Client: The target is a chemotaxis protein, with this sequence: MSDDETDVLEFSLGAGRYCIDIAHVDEIVDAGEDVTPIPNSEQHVIGVVDLRGETTTVVDPRVKLGEDGAADGTRIVVLSDHDATGLLVDDVHEVEAVGEAALDESAASETTRGIIRRDDRFVVWVEPDALV

The starting minibinder is: NDDGYIPQYDDVSFRLRMRKIARLLLRLFRSGEITREELRNEAVAVEYVRAQSVAFRDFLRYVRHDPRARRRFERELREIIEEILRNN

Here is the predicted structure of the unmutated complex.
Amino acid sequence: MSDDETDVLEFSLGAGRYCIDIAHVDEIVDAGEDVTPIPNSEQHVIGVVDLRGETTTVVDPRVKLGEDGAADGTRIVVLSDHDATGLLVDDVHEVEAVGEAALDESAASETTRGIIRRDDRFVVWVEPDALV
Amino acid sequence: NDDGYIPQYDDVSFRLRMRKIARLLLRLFRSGEITREELRNEAVAVEYVRAQSVAFRDFLRYVRHDPRARRRFERELREIIEEILRNN
Repeated sequence: MSDDETDVLEFSLGAGRYCIDIAHVDEIVDAGEDVTPIPNSEQHVIGVVDLRGETTTVVDPRVKLGEDGAADGTRIVVLSDHDATGLLVDDVHEVEAVGEAALDESAASETTRGIIRRDDRFVVWVEPDALV
Repeated sequence: NDDGYIPQYDDVSFRLRMRKIARLLLRLFRSGEITREELRNEAVAVEYVRAQSVAFRDFLRYVRHDPRARRRFERELREIIEEILRNN
């Protein structure tokens, strides 16, 4: 537990691997019920689900990340910083500490803080505020 | 909570909760809200966690009712406390 490390949640969208700081994550739930579409919503808004009596807006992170694929993920990452909002992702894989030295910021953008090189893959560190 | 719902926690969700507990306890210790003696008492540390939010209370209820989760929680909580006290 080091001051120069950040705990991140690693998740997948298609073949891509992504992570976000767990400070942004409230909980992870299964996408067990169909999302109810909202008429005339923005392209990245899939719809709403009921989570324990509270309506949660479900967002497709693929849209703002420019990723291909259908919004048919199995998990919802509920965000701390956005009231009743969650990201629909294909799966979640790991919670782990990442040192700032591992982050390559040369490809940073509005949606991404940078890229982390793992043993056999790249993980894109995303900014959830830019995805909602 | 009191509607009969007990959230289920797979490995990743469990790790999420434990990492958030580690950060909470570190923050409370550095701020002086929890003393070194209180932090060494795992039962007291758990009460600070339970008081923080509904999400932690739900997690602790799950842990209480699943013997494998309880053993994992107790082991990982002890490790968290030891690391905080060693490094601060």

Consultant: All structures and binding outcomes here are computed predictions, not measurements.

Client: I'm thinking about Arg19Asn + Ala22Met + Arg23Tyr for the binder. Worth it?

Consultant: Probably not; binding is predicted to fall sharply. Arg19 and Arg23, in the binder's first helix, both form salt bridges with target Asp7. Asn19 instead rests against target Ile22, Tyr23 hydrogen-bonds to Asp7 and touches target Met1, and Met22 only grazes Met1. Neutral replacements seem a poor trade for charge pairing, though the mutations aren't separated. The starting sequence remains the working design.

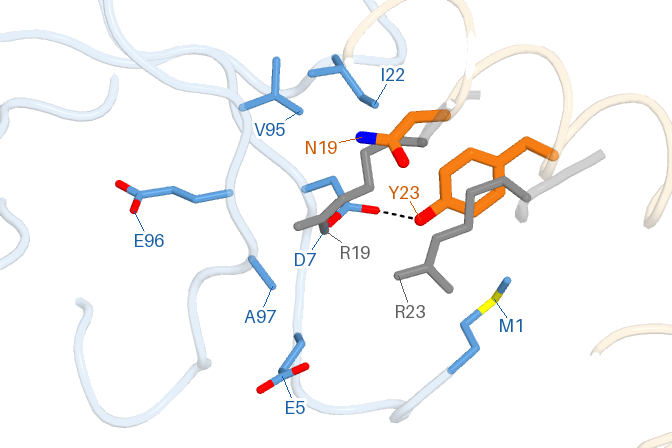
Arg23Tyr and Arg19Asn near target Met1, Asp7 and Ile22, with old side chains gray, new ones orange and target residues blue. Only one of the repeated predictions is pictured each time, with dashes for its possible hydrogen bonds; the description keeps to bonds found in a majority of the models.

Client: Does Ala22Ile + Glu83Val + Ile84Leu favour binding or disfavour it?

Consultant: Disfavours it, by the prediction. Binder Ala22 and, in the fifth helix, Glu83 lie against target Met1, with Glu83 hydrogen-bonding to its backbone and Ile84 brushing it. None of the replacements holds a lasting contact. Releasing the target's N-terminus may contribute, despite a new salt bridge from binder Asp58 to target Arg52.

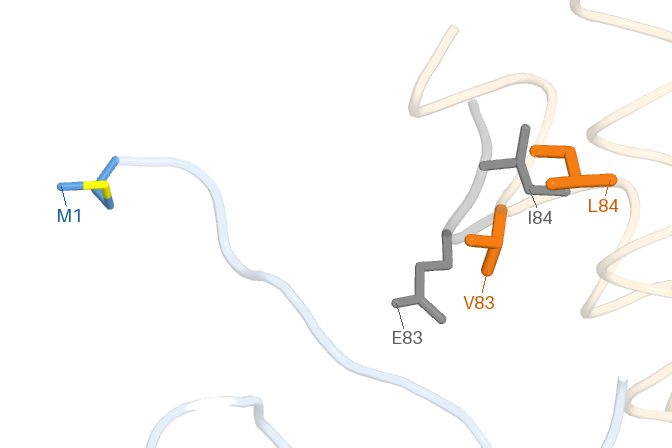
Glu83Val and Ile84Leu beside target Met1.

Client: Were the binder to carry Val12Thr + Arg30Trp + Ile84Tyr, how would it fare?

Consultant: Likely worse than the working design. Val12, in the first helix, nestles against target Val92 and His93; the more polar threonine keeps Val92 and hydrogen-bonds to the His93 backbone. Trp30 trades a salt bridge with target Asp3 for contact with Met1. Tyr84 hydrogen-bonds to target Asp7, but binder Glu83 ends up near target Glu5. The lost bridge and that repulsion may outweigh the new bonds.

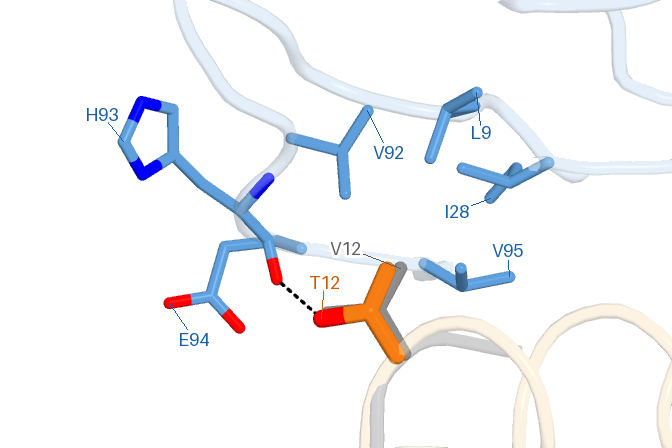
Val12Thr among target Val92, His93 and Glu94.

Client: Is Arg19Asn + Lys20Asn + Arg23Gln worth making?

Consultant: Probably not; a large drop in binding is predicted. This removes both arginines that pair with target Asp7, along with Lys20, which hydrogen-bonds to the backbone of target Ile22 and Val25. The design can't be placed reliably on the target, so its new contacts are unknown, but stripping positive charge from this helix is a plausible cause.

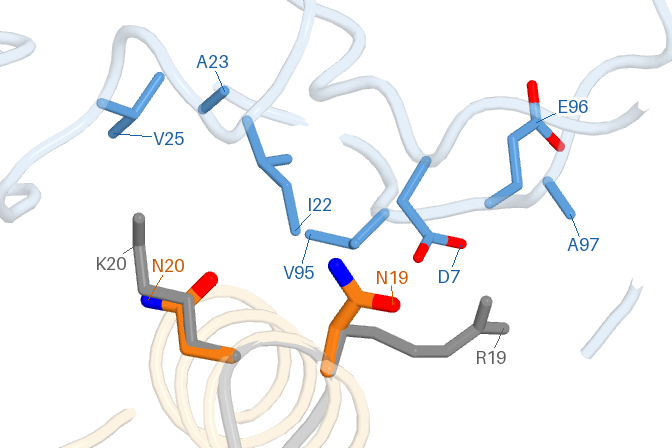
Lys20Asn and Arg19Asn overlaid on the working design's pose, near target Asp7, Ile22 and Val25.

Client: Does Asp10Gly + Leu16Phe + Glu83Thr help binding or hurt it?

Consultant: Neither, the prediction suggests. Leu16, in the first helix, sits against target Ile22, Val25, Glu27 and Ile28, and the larger phenylalanine also reaches Asp26. Binder Ala55 and Asp58 pick up target Glu27 and Arg52. Meanwhile, loop residue 10 loses its salt bridge to target Arg75, Thr83 leaves target Met1, and binder Arg15 slips off target Val95. Gains and losses may cancel, and the working design stays.

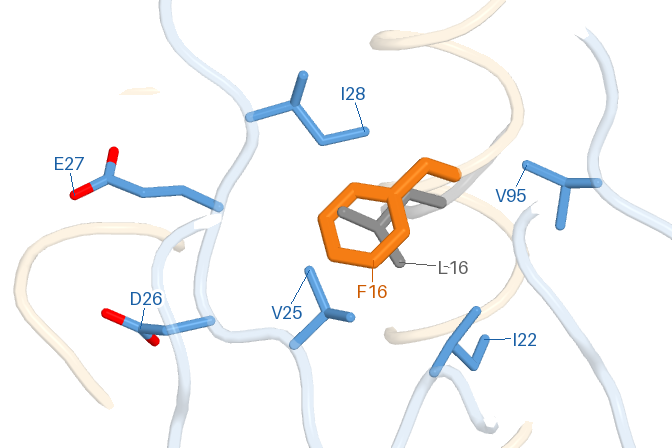
Leu16Phe against target Ile22, Val25, Asp26, Glu27 and Ile28.

Client: How would a design with Arg15Asp + Arg19Gly + Leu26Met compare?

Consultant: It is expected to bind worse. Asp15 still touches target Val95 but cannot make arginine's salt bridge to Glu94. Gly19, lacking a side chain, hardly reaches target Asp7, and binder Arg23 loses its bridge there too. Met26 gives up leucine's contact with target Met1. Lost pairing with the target's acids is again a likely contributor.

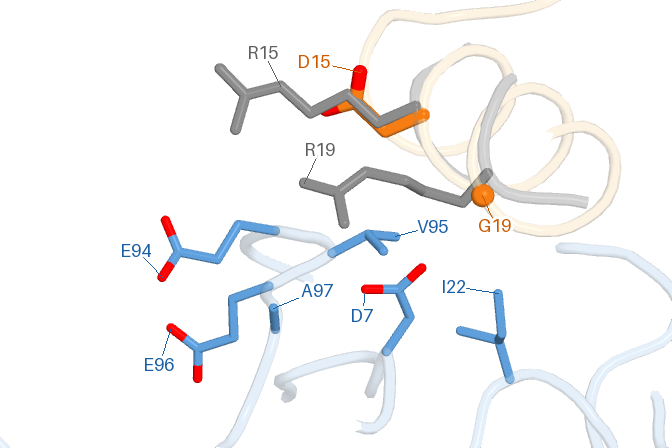
Arg19Gly and Arg15Asp near target Asp7, Glu94 and Val95.

Client: I'm considering Arg15Trp + Leu16Ile + Arg23Gln. Worth it?

Consultant: Probably not; predicted binding is far weaker. No dependable arrangement emerges, so only the old contacts offer clues. Arg15 and Arg23 pair with target Glu94 and Asp7, and neither replacement is charged. Isoleucine, branching close to the backbone, might also fit Leu16's site poorly.

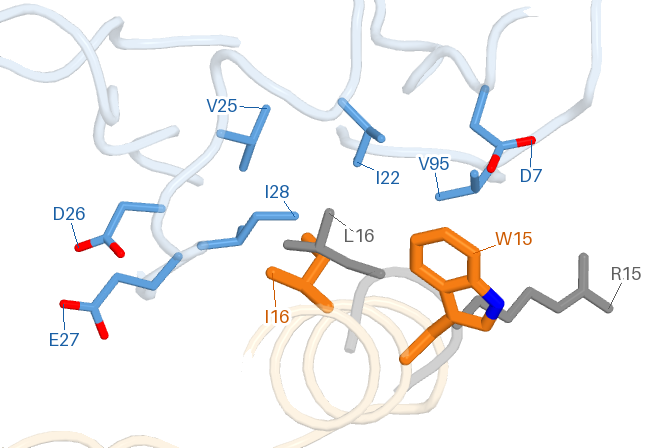
Leu16Ile and Arg15Trp overlaid on the working design's pose, near target Ile22, Ile28 and Val95.

Client: Does Arg19Trp + Lys20Arg + Ala22Gly favour binding or disfavour it?

Consultant: It is predicted to disfavour it strongly. The complex is too uncertain to read new contacts from. Tryptophan cannot replace Arg19's salt bridge to target Asp7, arginine may not fit where Lys20 meets the target backbone, and glycine tends to destabilise helices. Any of these could matter.

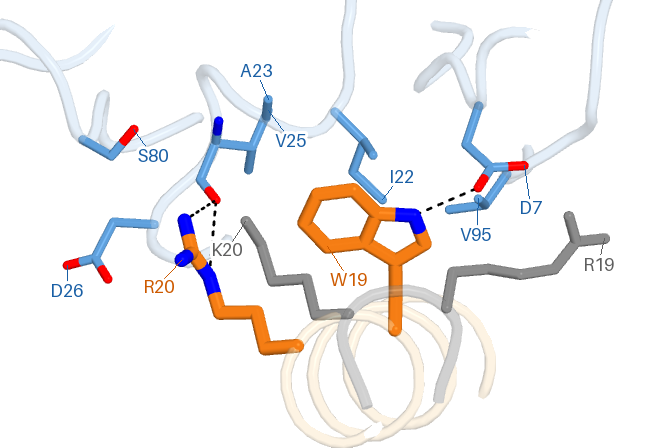
Arg19Trp and Lys20Arg overlaid on the working design's pose, near target Asp7, Ile22 and Val25.

Client: Were the binder to carry only Arg15Lys, how would it fare?

Consultant: Likely on par with the working design, which stays. Lysine keeps both the salt bridge to target Glu94 and the contact with Val95, so either long, positive side chain seems to serve.

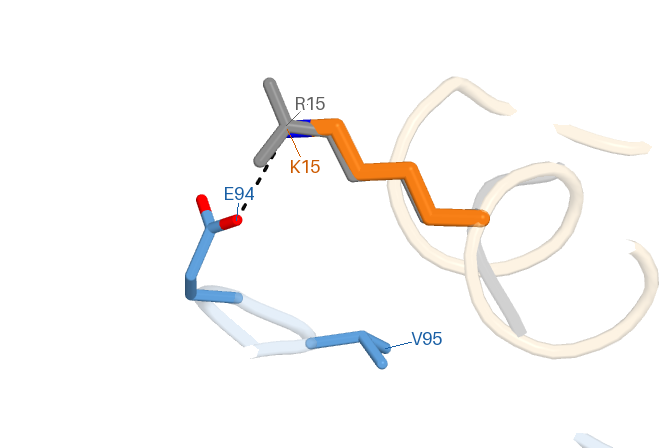
Arg15Lys beside target Glu94 and Val95.

Client: Is Arg19Leu worthwhile on its own?

Consultant: Probably not; binding is predicted to fall. Leucine fits against target Asp7, Ile22 and Val95 but makes no salt bridge, and binder Arg15 loses hold of target Glu94 and Val95. New contacts from binder Val54 and Asp58 to target Arg52 don't compensate. This isolates position 19, and suggests that hydrophobic packing cannot stand in for its charge.

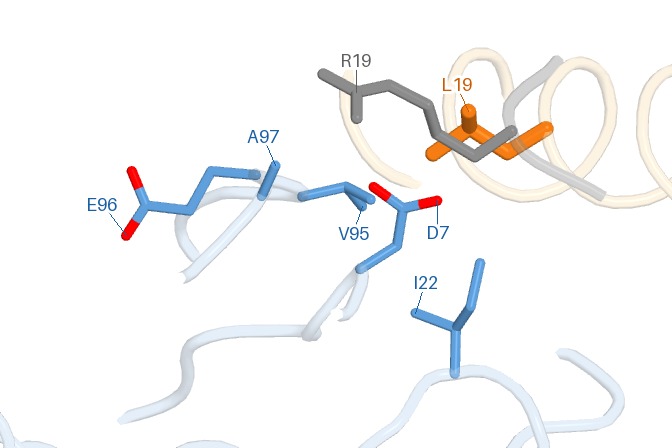
Arg19Leu among target Asp7, Ile22 and Val95.

Client: Does Pro7Arg favour binding or disfavour it?

Consultant: Neither, it seems from the prediction. Pro7, in the binder's opening loop, has no persistent contact. Arginine forms a salt bridge with target Glu27 and a hydrogen bond to the Ile28 backbone, but also approaches the positive target Arg52. Repulsion, or a floppier loop without proline, may offset the gains. The working design is unchanged.

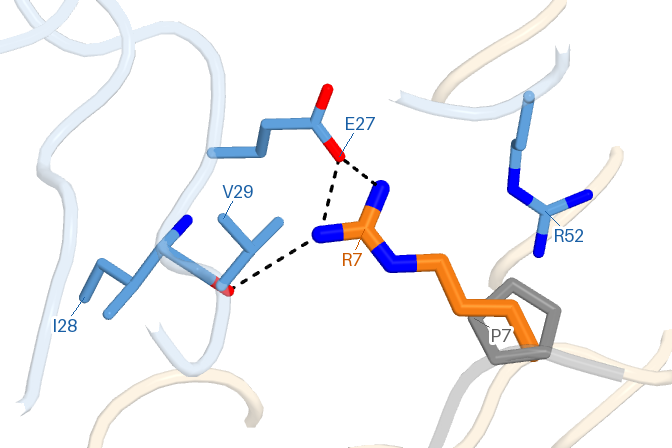
Pro7Arg near target Glu27, Ile28 and Arg52.

Client: How would the binder fare with Pro7Arg + Leu16Phe + Val54Arg?

Consultant: Better binding is predicted, and this becomes the working design. Arg7 again engages target Glu27 and Ile28, and Phe16 extends to Asp26. In the fourth helix, Arg54 leans on target Arg52, which valine doesn't hold, although their charges match. Binder Ser13 gains a hydrogen bond to target Arg75 and Asp58 a salt bridge to Arg52, while binder Arg15 leaves target Val95. Several modest gains may add up; no single mutation can take the credit.

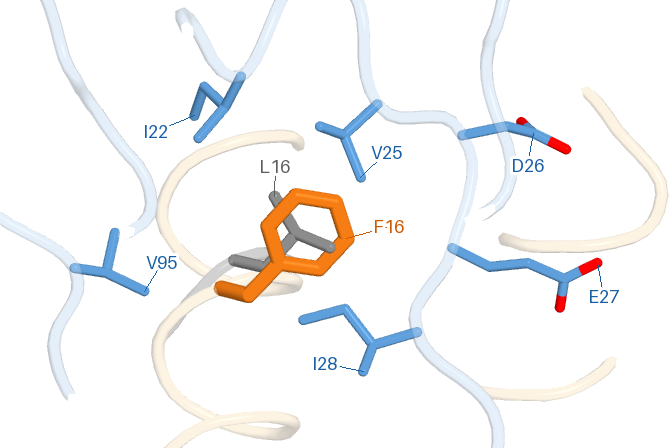
Leu16Phe with target Ile22, Val25, Asp26, Glu27 and Ile28.

Client: I'm thinking about Arg54Glu on that design. Worth it?

Consultant: Probably, yes. A gain in binding is predicted. Glutamate still lies against target Arg52, without putting a positive charge beside it. No salt bridge appears between them, so relief of repulsion is the likelier explanation. Glu54 joins Arg7 and Phe16 in the working design.

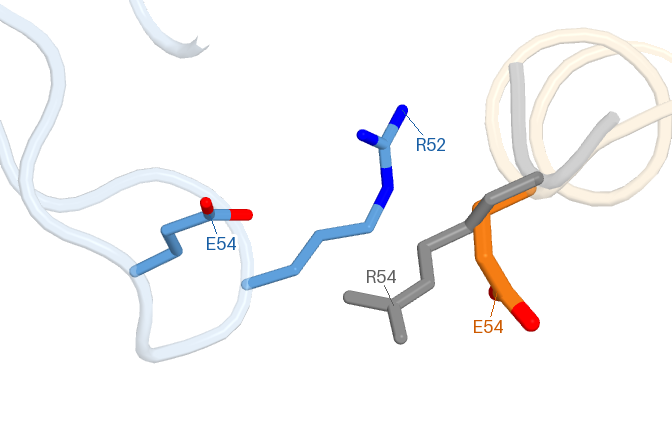
Binder Arg54Glu near target Arg52 and the target's own Glu54.

Client: In this background, does Arg15Lys help or hurt?

Consultant: Neither; no change in binding is expected. Lysine preserves the salt bridge to target Glu94 and adds contact with Val95, while binder Arg19 loses touch with target Ile22. As before, the charge seems to matter more than which residue supplies it. The working design keeps Arg15.

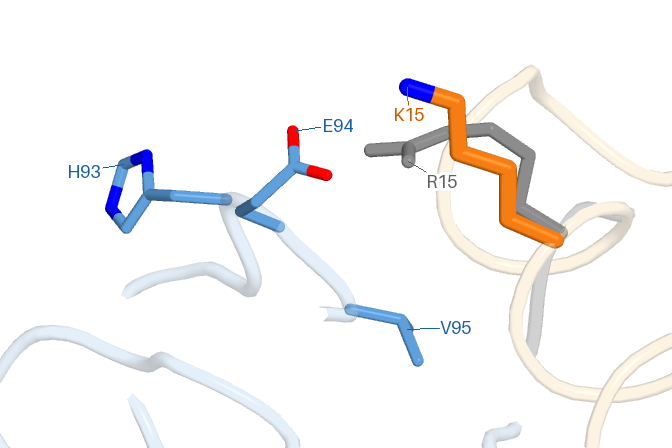
Arg15Lys beside target His93, Glu94 and Val95.

Client: Were the binder to carry Arg17Met, how would it compare?

Consultant: Likely level with the working design. Arg17, in the first helix, hydrogen-bonds to the backbone of target Asp26, whereas methionine makes no stable contact. That bond appears dispensable, perhaps because water can replace it. The mutation isn't carried forward.

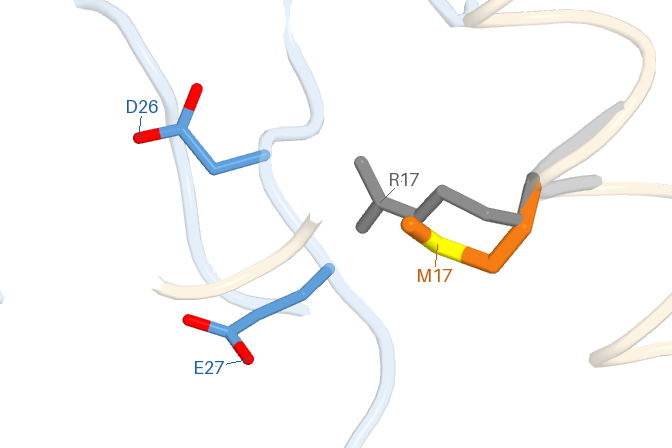
Arg17Met near target Asp26 and Glu27.

Client: Is Thr35Ser + Glu54Arg + Glu76Leu worth making?

Consultant: Probably not; weaker binding is predicted. Binder positions 35, in a loop, and 76, in the fifth helix, have no regular target contact before or after. Arg54 puts positive charge back beside target Arg52. Binder Val12 and Ala55 lose target His93 and Glu27, though Arg7 regains its bond to the Ile28 backbone. Given Arg54Glu's result alone, its reversal is the main suspect.

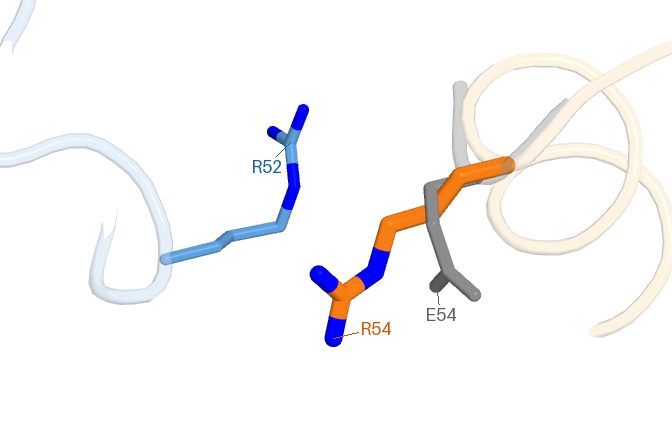
Glu54Arg beside target Arg52.

Client: Which design comes out best overall?

Consultant: The one carrying Pro7Arg + Leu16Phe + Val54Glu. It is predicted to bind far better than the start, with a confidently modelled interface. Its sequence is: NDDGYIRQYDDVSFRFRMRKIARLLLRLFRSGEITREELRNEAVAVEYVRAQSEAFRDFLRYVRHDPRARRRFERELREIIEEILRNN

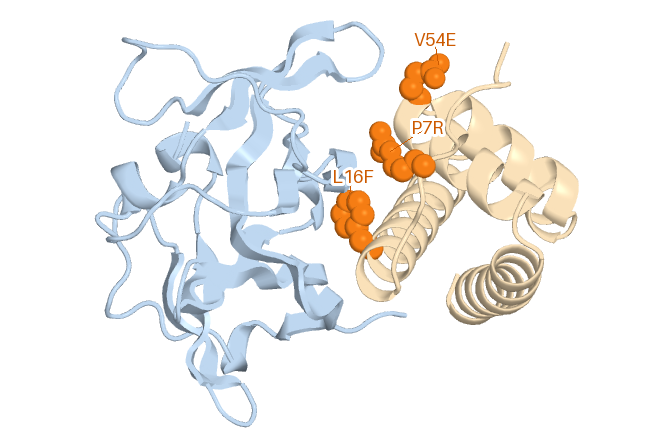
The whole final complex, with the target pale blue, the binder pale orange and side chains that differ from the start as orange spheres.

Client: So what does this target want from a binder?

Consultant: The predictions favour a first helix with positive charges around a hydrophobic centre. Binder Arg19 and Arg23 pair with target Asp7, the case for Arg19 being clearest, and position 15 takes arginine or lysine opposite target Glu94. Binder Val12 covers target Val92 to Glu94, Phe16 spreads over target Ile22 and Val25 to Ile28, and Lys20 bonds to the target backbone, though these three are only ever changed alongside other residues. Position 17 tolerates losing its hydrogen bond.

Around target Arg52, they favour acidic side chains: glutamate over arginine at binder position 54, with Asp58 supplying a salt bridge. Binder Arg7 pairs with target Glu27 but brings no predicted gain alone. They argue against neutralising the first helix's charges opposite the target's acids, placing a positive residue at 54, and assuming that an added contact means better binding.